# Edits to a minibinder against a thiol-disulfide isomerase-like protein

The target is a bacterial thiol-disulfide isomerase-like protein.

Target sequence: MIRALGRCLVVGLLLGLAGASGAAQEAELPAWTGGPTPPLAVTDLDGRHHELTDYRGKVLLVNFWATWCAPCREELPSLEQLRDALRGRPFEVLAVNVNEGDSRVKRFLAEVPLRLPVLLDRTGDVQRAWKVRGLPATFLLDPEGSIRFWYLGELDWAQPKILRTVESLLPAAR

Starting binder: MIKDLKIKIVDYDNPEDIEILTVKAVKEEDPNAPIYLYEYDGKYYELYNVKPGKVTSLMVGDSEDDLTFLPFIVQILN

Backbone model:
Amino acid sequence: MIRALGRCLVVGLLLGLAGASGAAQEAELPAWTGGPTPPLAVTDLDGRHHELTDYRGKVLLVNFWATWCAPCREELPSLEQLRDALRGRPFEVLAVNVNEGDSRVKRFLAEVPLRLPVLLDRTGDVQRAWKVRGLPATFLLDPEGSIRFWYLGELDWAQPKILRTVESLLPAAR
Amino acid sequence: MIKDLKIKIVDYDNPEDIEILTVKAVKEEDPNAPIYLYEYDGKYYELYNVKPGKVTSLMVGDSEDDLTFLPFIVQILN
Repeated sequence: MIRALGRCLVVGLLLGLAGASGAAQEAELPAWTGGPTPPLAVTDLDGRHHELTDYRGKVLLVNFWATWCAPCREELPSLEQLRDALRGRPFEVLAVNVNEGDSRVKRFLAEVPLRLPVLLDRTGDVQRAWKVRGLPATFLLDPEGSIRFWYLGELDWAQPKILRTVESLLPAAR
Repeated sequence: MIKDLKIKIVDYDNPEDIEILTVKAVKEEDPNAPIYLYEYDGKYYELYNVKPGKVTSLMVGDSEDDLTFLPFIVQILN
């Protein structure tokens, strides 16, 4: 009677340990499956009109936020860092304020400066059209204006995986 | 099946107004976006990324199809 069942388990454990390096901690942006890009047509804090067609030819990051949203405020510096890392490239970051009045937003920004364009969705019509169901919510659009990726919640937007994802959507150099 | 949550709700404009609720699990709205629907006392509460200790935003309404953001800060207690 020969017991030969004890020697095959050691080899499988050693192979399982060799591949666990680095990539599991980076954010994965879900691909967008929610259909055509909804309209965006709003004014900024200076009263200038913005429409999605103004941004054709650029990759666009559309961030929805509110002054009362603590995780929105926590991620704002990383959005600026991402924009700065891609300075000179066809990339824009828009901060769309959800359903707040101009004076509330201006008072907040006097204490918490933001170096991104601040657009005002005063009625919440953009938020509803974009199906924003939590804050912060962020959408990444290709140069044709199609939403490619999105994320619901706070991230470090300056992390290398996100930078690579944005770079993958940029128009080819020339 | 998602599980019931205990949540702490703080009104951003009136931070003294604190409410602690146990909201009943209704459904998972989207398996690819962690958006979950709950119910308490005839109202619907939509939350995302529901993990213990996390601070999140809240949509509330009288029906699943008529939810809105309110300036509330929500902390998941369990």

All structures here are computed, and every statement about binding comes from prediction rather than measurement.

1. The first design makes F69D in a binder loop. The starting binder, which serves as the parent, is not reliably placed on the target, so F69 has no assignable contacts. The edit is predicted to be damaging. With an acid replacing the aromatic ring, the placement remains uncertain and offers no explanation. The parent is kept.

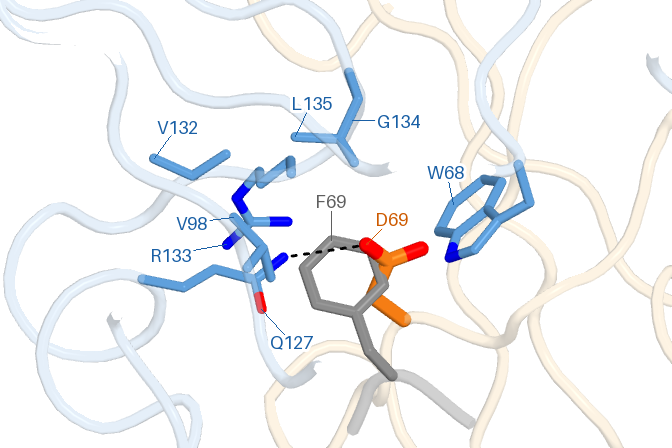
Binder edit F69D near target W68, V98, Q127 and V132 to L135, with the old side chain gray, the new one orange and target residues blue. Dashes in these pictures mark polar contacts in a single prediction; a bond that most other predictions lack is treated as absent in the text.

2. F69W puts a larger ring at the same position, again with no known contacts to start from. Predicted affinity falls. This design also lacks a dependable pose, so the cause is unclear, although neither added charge nor added bulk has helped here.

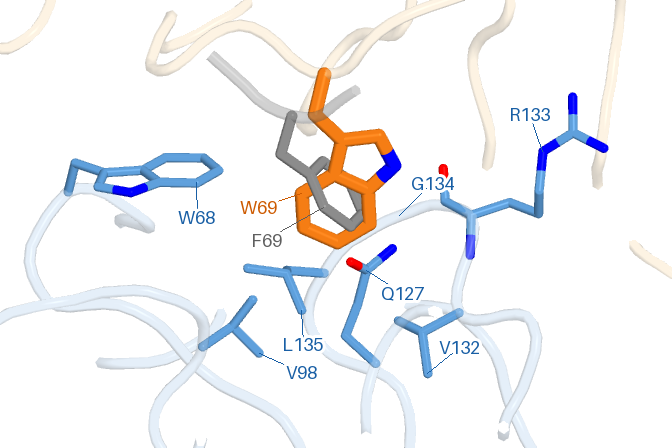
Binder edit F69W with target W68, V98, Q127 and V132 to L135.

3. E46L replaces a glutamate in the binder's fourth strand, whose partners are likewise undefined. The modelled interaction gets much stronger, and this design becomes the parent. A definite pose emerges, with L46 lying against target R133. Although arginine has a charged tip, its stem is hydrocarbon, and leucine probably gives that stem a better surface to rest on than glutamate does.

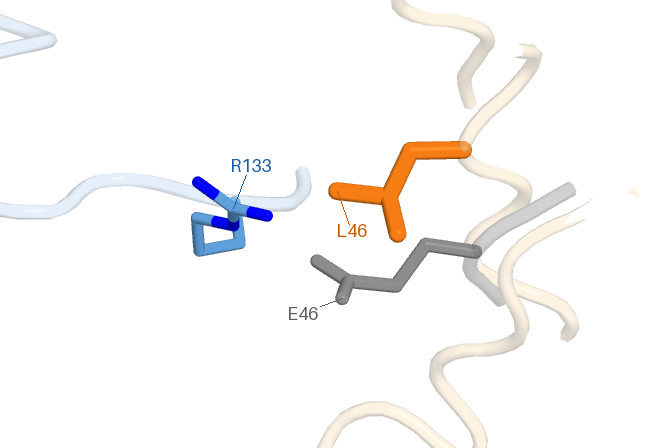
Binder edit E46L beside target R133.

4. The next design combines E16N + Y48N + F69D + I73G. In the parent, E16 and I73 make no lasting contact with the target. Binder Y48 rests on target G134, L135, L152 and G153 and hydrogen-bonds to the backbone of L152. Binder F69 sits among target W68, V98, Q127 and V132 to L135, while its backbone bonds to N99. The predicted effect is strongly negative, and the defined pose disappears. Replacing two well-packed rings with small polar groups is the likely cause, though the four edits cannot be separated.

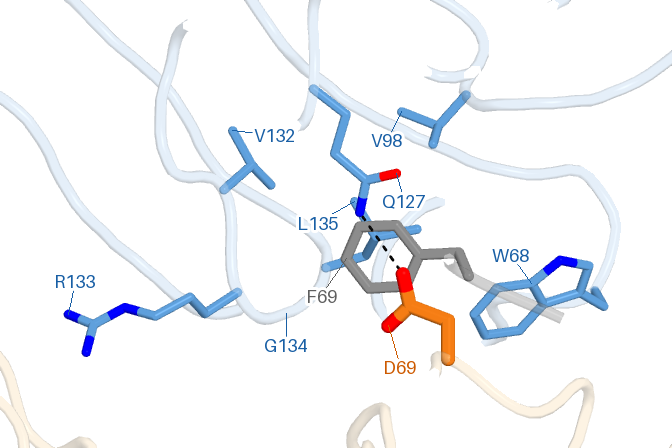
F69D, one of the binder edits, with target W68, V98, Q127 and V132 to L135.

5. Y12M + E29H + Y48F + P71A alters four contacting binder residues. Y12 touches target W68, E29 forms a salt bridge with R133, Y48 bonds to the L152 backbone, and P71 meets W68 and R104. Together the edits are predicted to be very harmful. M12 and A71 still reach W68, but A71 loses R104, and H29 only grazes R133. F48 keeps the ring's packing without the hydroxyl needed for the hydrogen bond, and binder F69 loses its bond to target N99. Several small losses may be adding up.

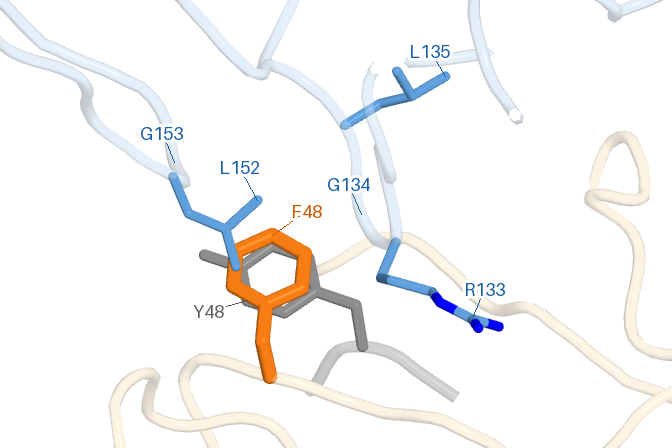
Binder edit Y48F with target R133, G134, L135, L152 and G153.

6. In E29P + L37K + V55E + S57T, binder L37 and V55 start without stable target contacts. E29 pairs with target R133, and S57 touches W68 while bonding to the L135 backbone. Predicted affinity rises, and all four edits pass into the new parent. T57 keeps the hydrogen bond and also packs against L135, plausibly through its extra methyl group. P29 gives up the salt bridge, but neighboring binder E28 takes it over. E55 brushes target A70 and P71, while K37 brings a positive charge close to R133. Some contacts go, including binder Y48 with target G134 and binder T56 with target P71, so the gain is a net result that no single edit can claim.

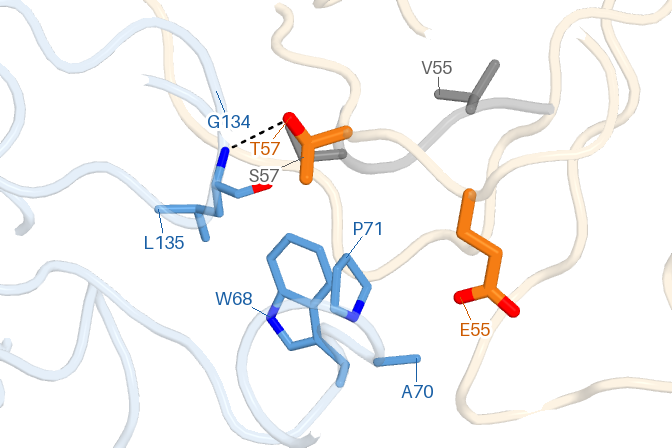
Binder edits S57T and V55E with target W68, A70, P71, G134 and L135.

7. T56S removes a methyl group from the binder's fifth strand, at a residue that now has no persistent target contact. The change is predicted to be advantageous and is carried forward. S56 does not engage the target either, but binder Y48 regains target G134, and binder V50 and K51 settle against target P71. The benefit therefore seems indirect, perhaps because the smaller side chain lets the adjacent strands seat more closely.

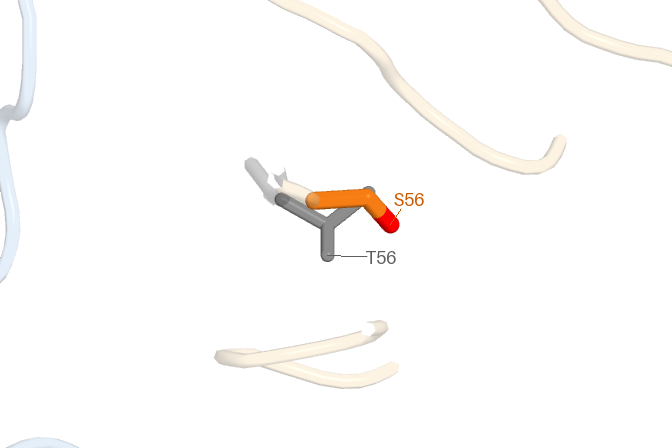
Binder edit T56S, with the old binder overlaid on the new pose and no target residue near enough to draw.

8. A33V enlarges a binder loop residue that has no regular partner on the target. The modelled interaction gets much weaker. V33 makes only glancing contact with target L152, while binder I35 gains L152 and Y48 gains L135. Meanwhile binder E28 loses its salt bridge to target R133, and V50 and K51 leave target P71. The branched side chain may nudge the binder toward L152 at the expense of more useful contacts.

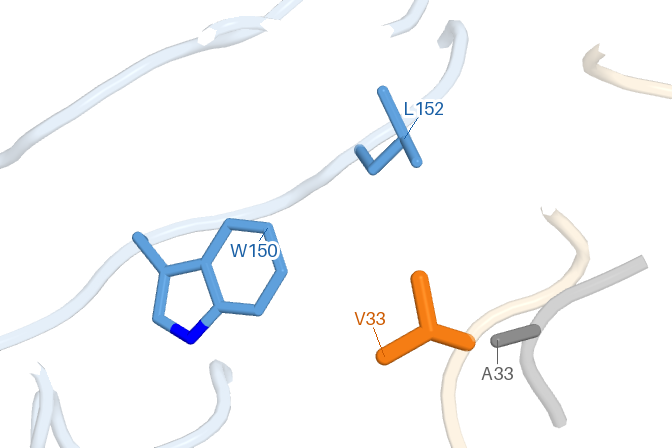
Binder edit A33V near target W150 and L152.

9. Y12V substitutes a short branched residue for the binder tyrosine that leans on target W68. Predicted affinity falls sharply. V12 still touches W68, but binder K51 and E55 no longer pack on target P71, and K37 moves away from R133. Merely reaching the tryptophan appears insufficient: a broad aromatic ring probably supports it, and the surrounding pose, better than valine can.

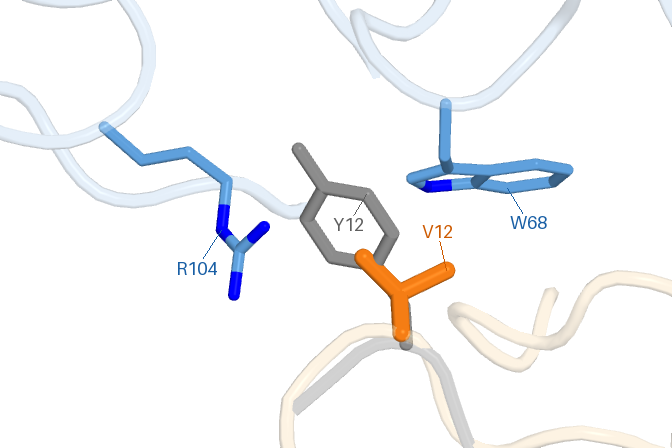
Binder edit Y12V with target W68 and R104, the old binder overlaid on the new pose.

10. This design carries Y12S + D17E + K37E + I73L. Beforehand, binder Y12 packs against target W68, I73 skims it, K37 lies near the like-charged R133, and D17 has no consistent contact. The combination is predicted to be highly damaging, and the pose shifts. New polar contacts do form, from S12 to target R104, from E37 to R133 and from binder T68 to R128, while E17 and L73 behave like their predecessors. However, position 12 leaves W68, binder E28 and F69 lose R133, and T68 loses its bond to target N99. Losing the tyrosine is a plausible contributor, given design 9, and the new bonds do not compensate.

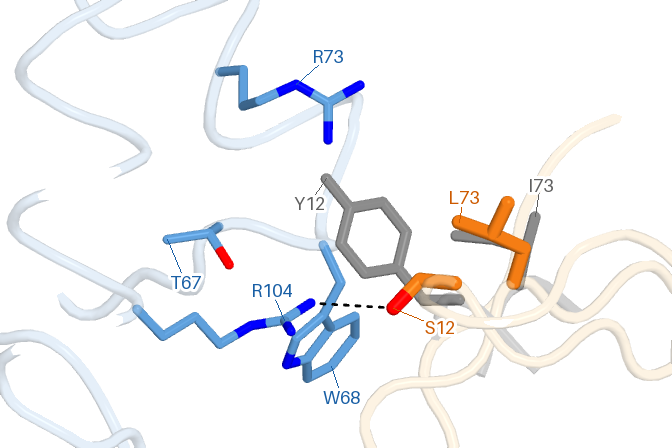
Binder edits Y12S and I73L with target T67, W68, R73 and R104.

11. K3E + K37L + E55P + I73P changes binder K3, which has no settled target contact, along with K37 near target R133, E55 on target P71 and I73 at the edge of W68. The predicted effect is large and negative. Both prolines retain the old contacts, and neither E3 nor L37 engages the target. As in design 8, binder I35 moves onto target L152, while E28 releases R133 and V50 and K51 release target P71. Proline lacks the backbone NH used in strand pairing, so distortion of the sheet is one possible reason.

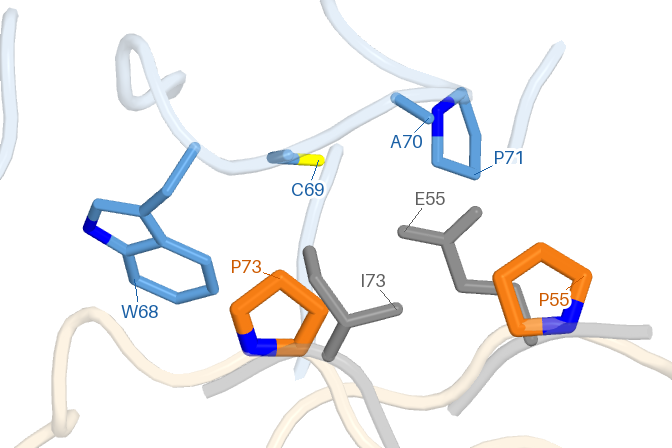
Binder edits E55P and I73P with target W68, C69, A70 and P71.

12. Y48V acts alone on the binder tyrosine that covers target G134, L152 and G153 and bonds to the L152 backbone. It is predicted to be harmful. V48 touches R133, G134 and L152 but loses G153 and the hydrogen bond. Binder V50 moves from target P71 to G134 and L135, and binder L67 loses its backbone bond to Q127. Glycines leave the target's backbone exposed, which likely suits a flat ring with a hydroxyl better than a short aliphatic group.

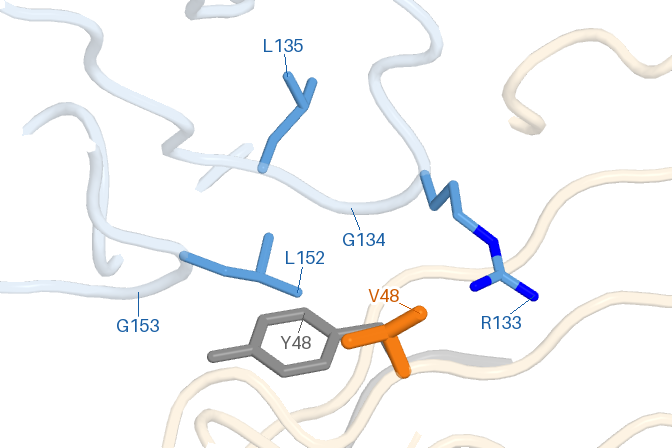
Binder edit Y48V with target R133, G134, L135, L152 and G153.

13. In E16A + E19K + K37L + T57V, the two binder glutamates have no sustained target contact, K37 neighbors target R133, and T57 packs on W68 and L135. The modelled interaction weakens greatly. V57 preserves that packing, and the other new residues stay clear of the target. The rearrangement of design 11 recurs, with binder I35 gaining target L152 as the E28 salt bridge and the V50 and K51 contacts with target P71 disappear. Both designs contain K37L, which hints that the lysine helps maintain the pose despite its charge, but that edit is never tested alone.

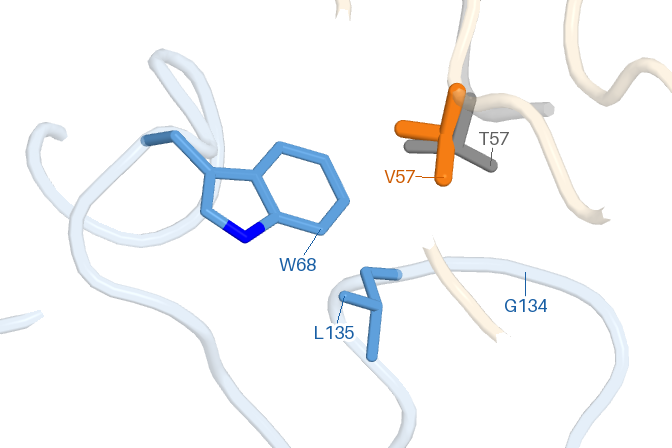
Binder edit T57V with target W68, G134 and L135.

14. D17V + E19A + K51R + F69I pairs edits at two noncontacting binder acids with two at the interface. K51 lies on target P71 and forms salt bridges with E74 and E154, while F69 occupies the site between W68 and V132 to L135. Predicted affinity drops steeply, and no reliable pose remains. Arginine preserves the charge at 51, so suspicion falls more on isoleucine failing to replace the ring at 69, though neither edit is isolated.

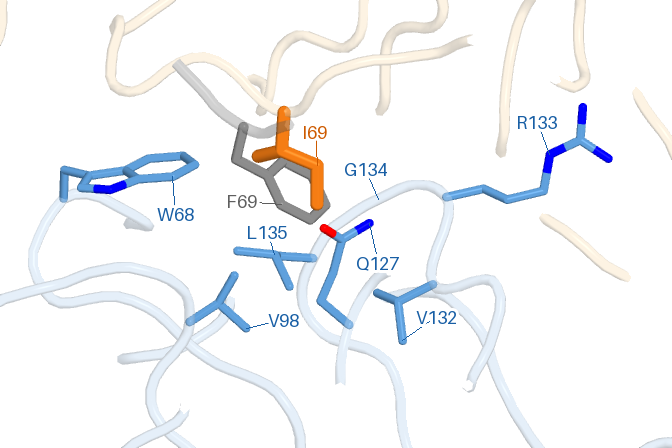
Binder edit F69I with target W68, V98, Q127 and V132 to L135.

15. E16S + K51L + T68Y + P71F replaces the noncontacting binder E16 and the K51 that bridges target E74 and E154. It also changes binder T68, which bonds to target N99, and binder P71, which rests on W68. The set is predicted to be severely damaging. F71 keeps W68 and adds R104, but S16, L51 and Y68 make no firm target contact, and binder E55 loses target P71. The added aromatic packing apparently cannot repay two lost salt bridges and a hydrogen bond.

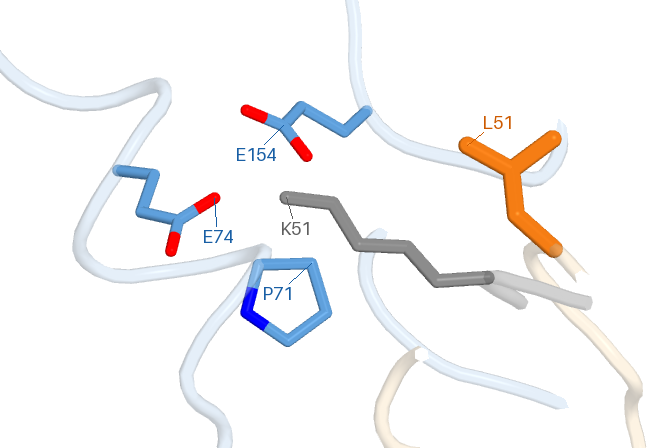
Binder edit K51L with target P71, E74 and E154.

The best design overall is design 7, which carries E29P + L37K + E46L + V55E + T56S + S57T. It has a confidently modelled interface and a predicted affinity far above that of the start.

Final binder: MIKDLKIKIVDYDNPEDIEILTVKAVKEPDPNAPIYKYEYDGKYYLLYNVKPGKESTLMVGDSEDDLTFLPFIVQILN

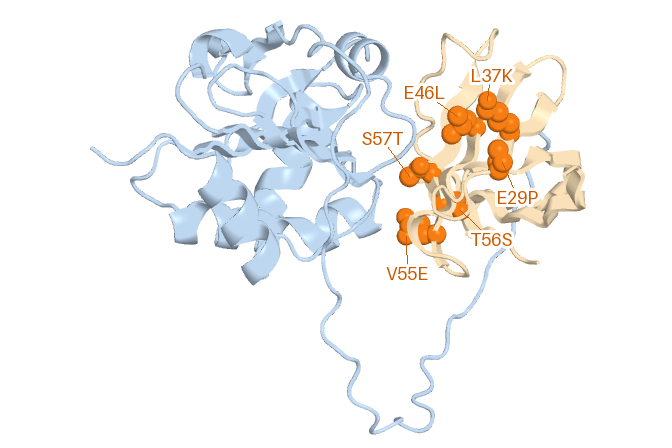
The final complex, with the target pale blue, the binder pale orange and the side chains that differ from the start as orange spheres.

Against this target, the predictions favor aromatic residues at three binder positions: tyrosine at 12 against target W68, tyrosine at 48 across G134, L152 and G153, and phenylalanine at 69 between W68 and V132 to L135. They also favor leucine at 46 against target R133, which binder I35 and M59 flank and E28 pairs with. A small serine is preferred to threonine at 56.

Support for the other positions comes from contacts and combined edits. Binder T57 packs on target W68 and L135, K51 bridges E74 and E154, and T68 bonds to N99. Binder V50, K51 and E55 cover target P71, while D13 and D66 pair with R104 and R128.

The predictions disfavor shrinking the aromatic residues, putting aspartate or tryptophan at 69, and enlarging A33 to valine. They also advise caution over removing K37 just to relieve its apparent repulsion, and over any edit that gains contact with target L152 while giving up target P71 and the salt bridge to R133.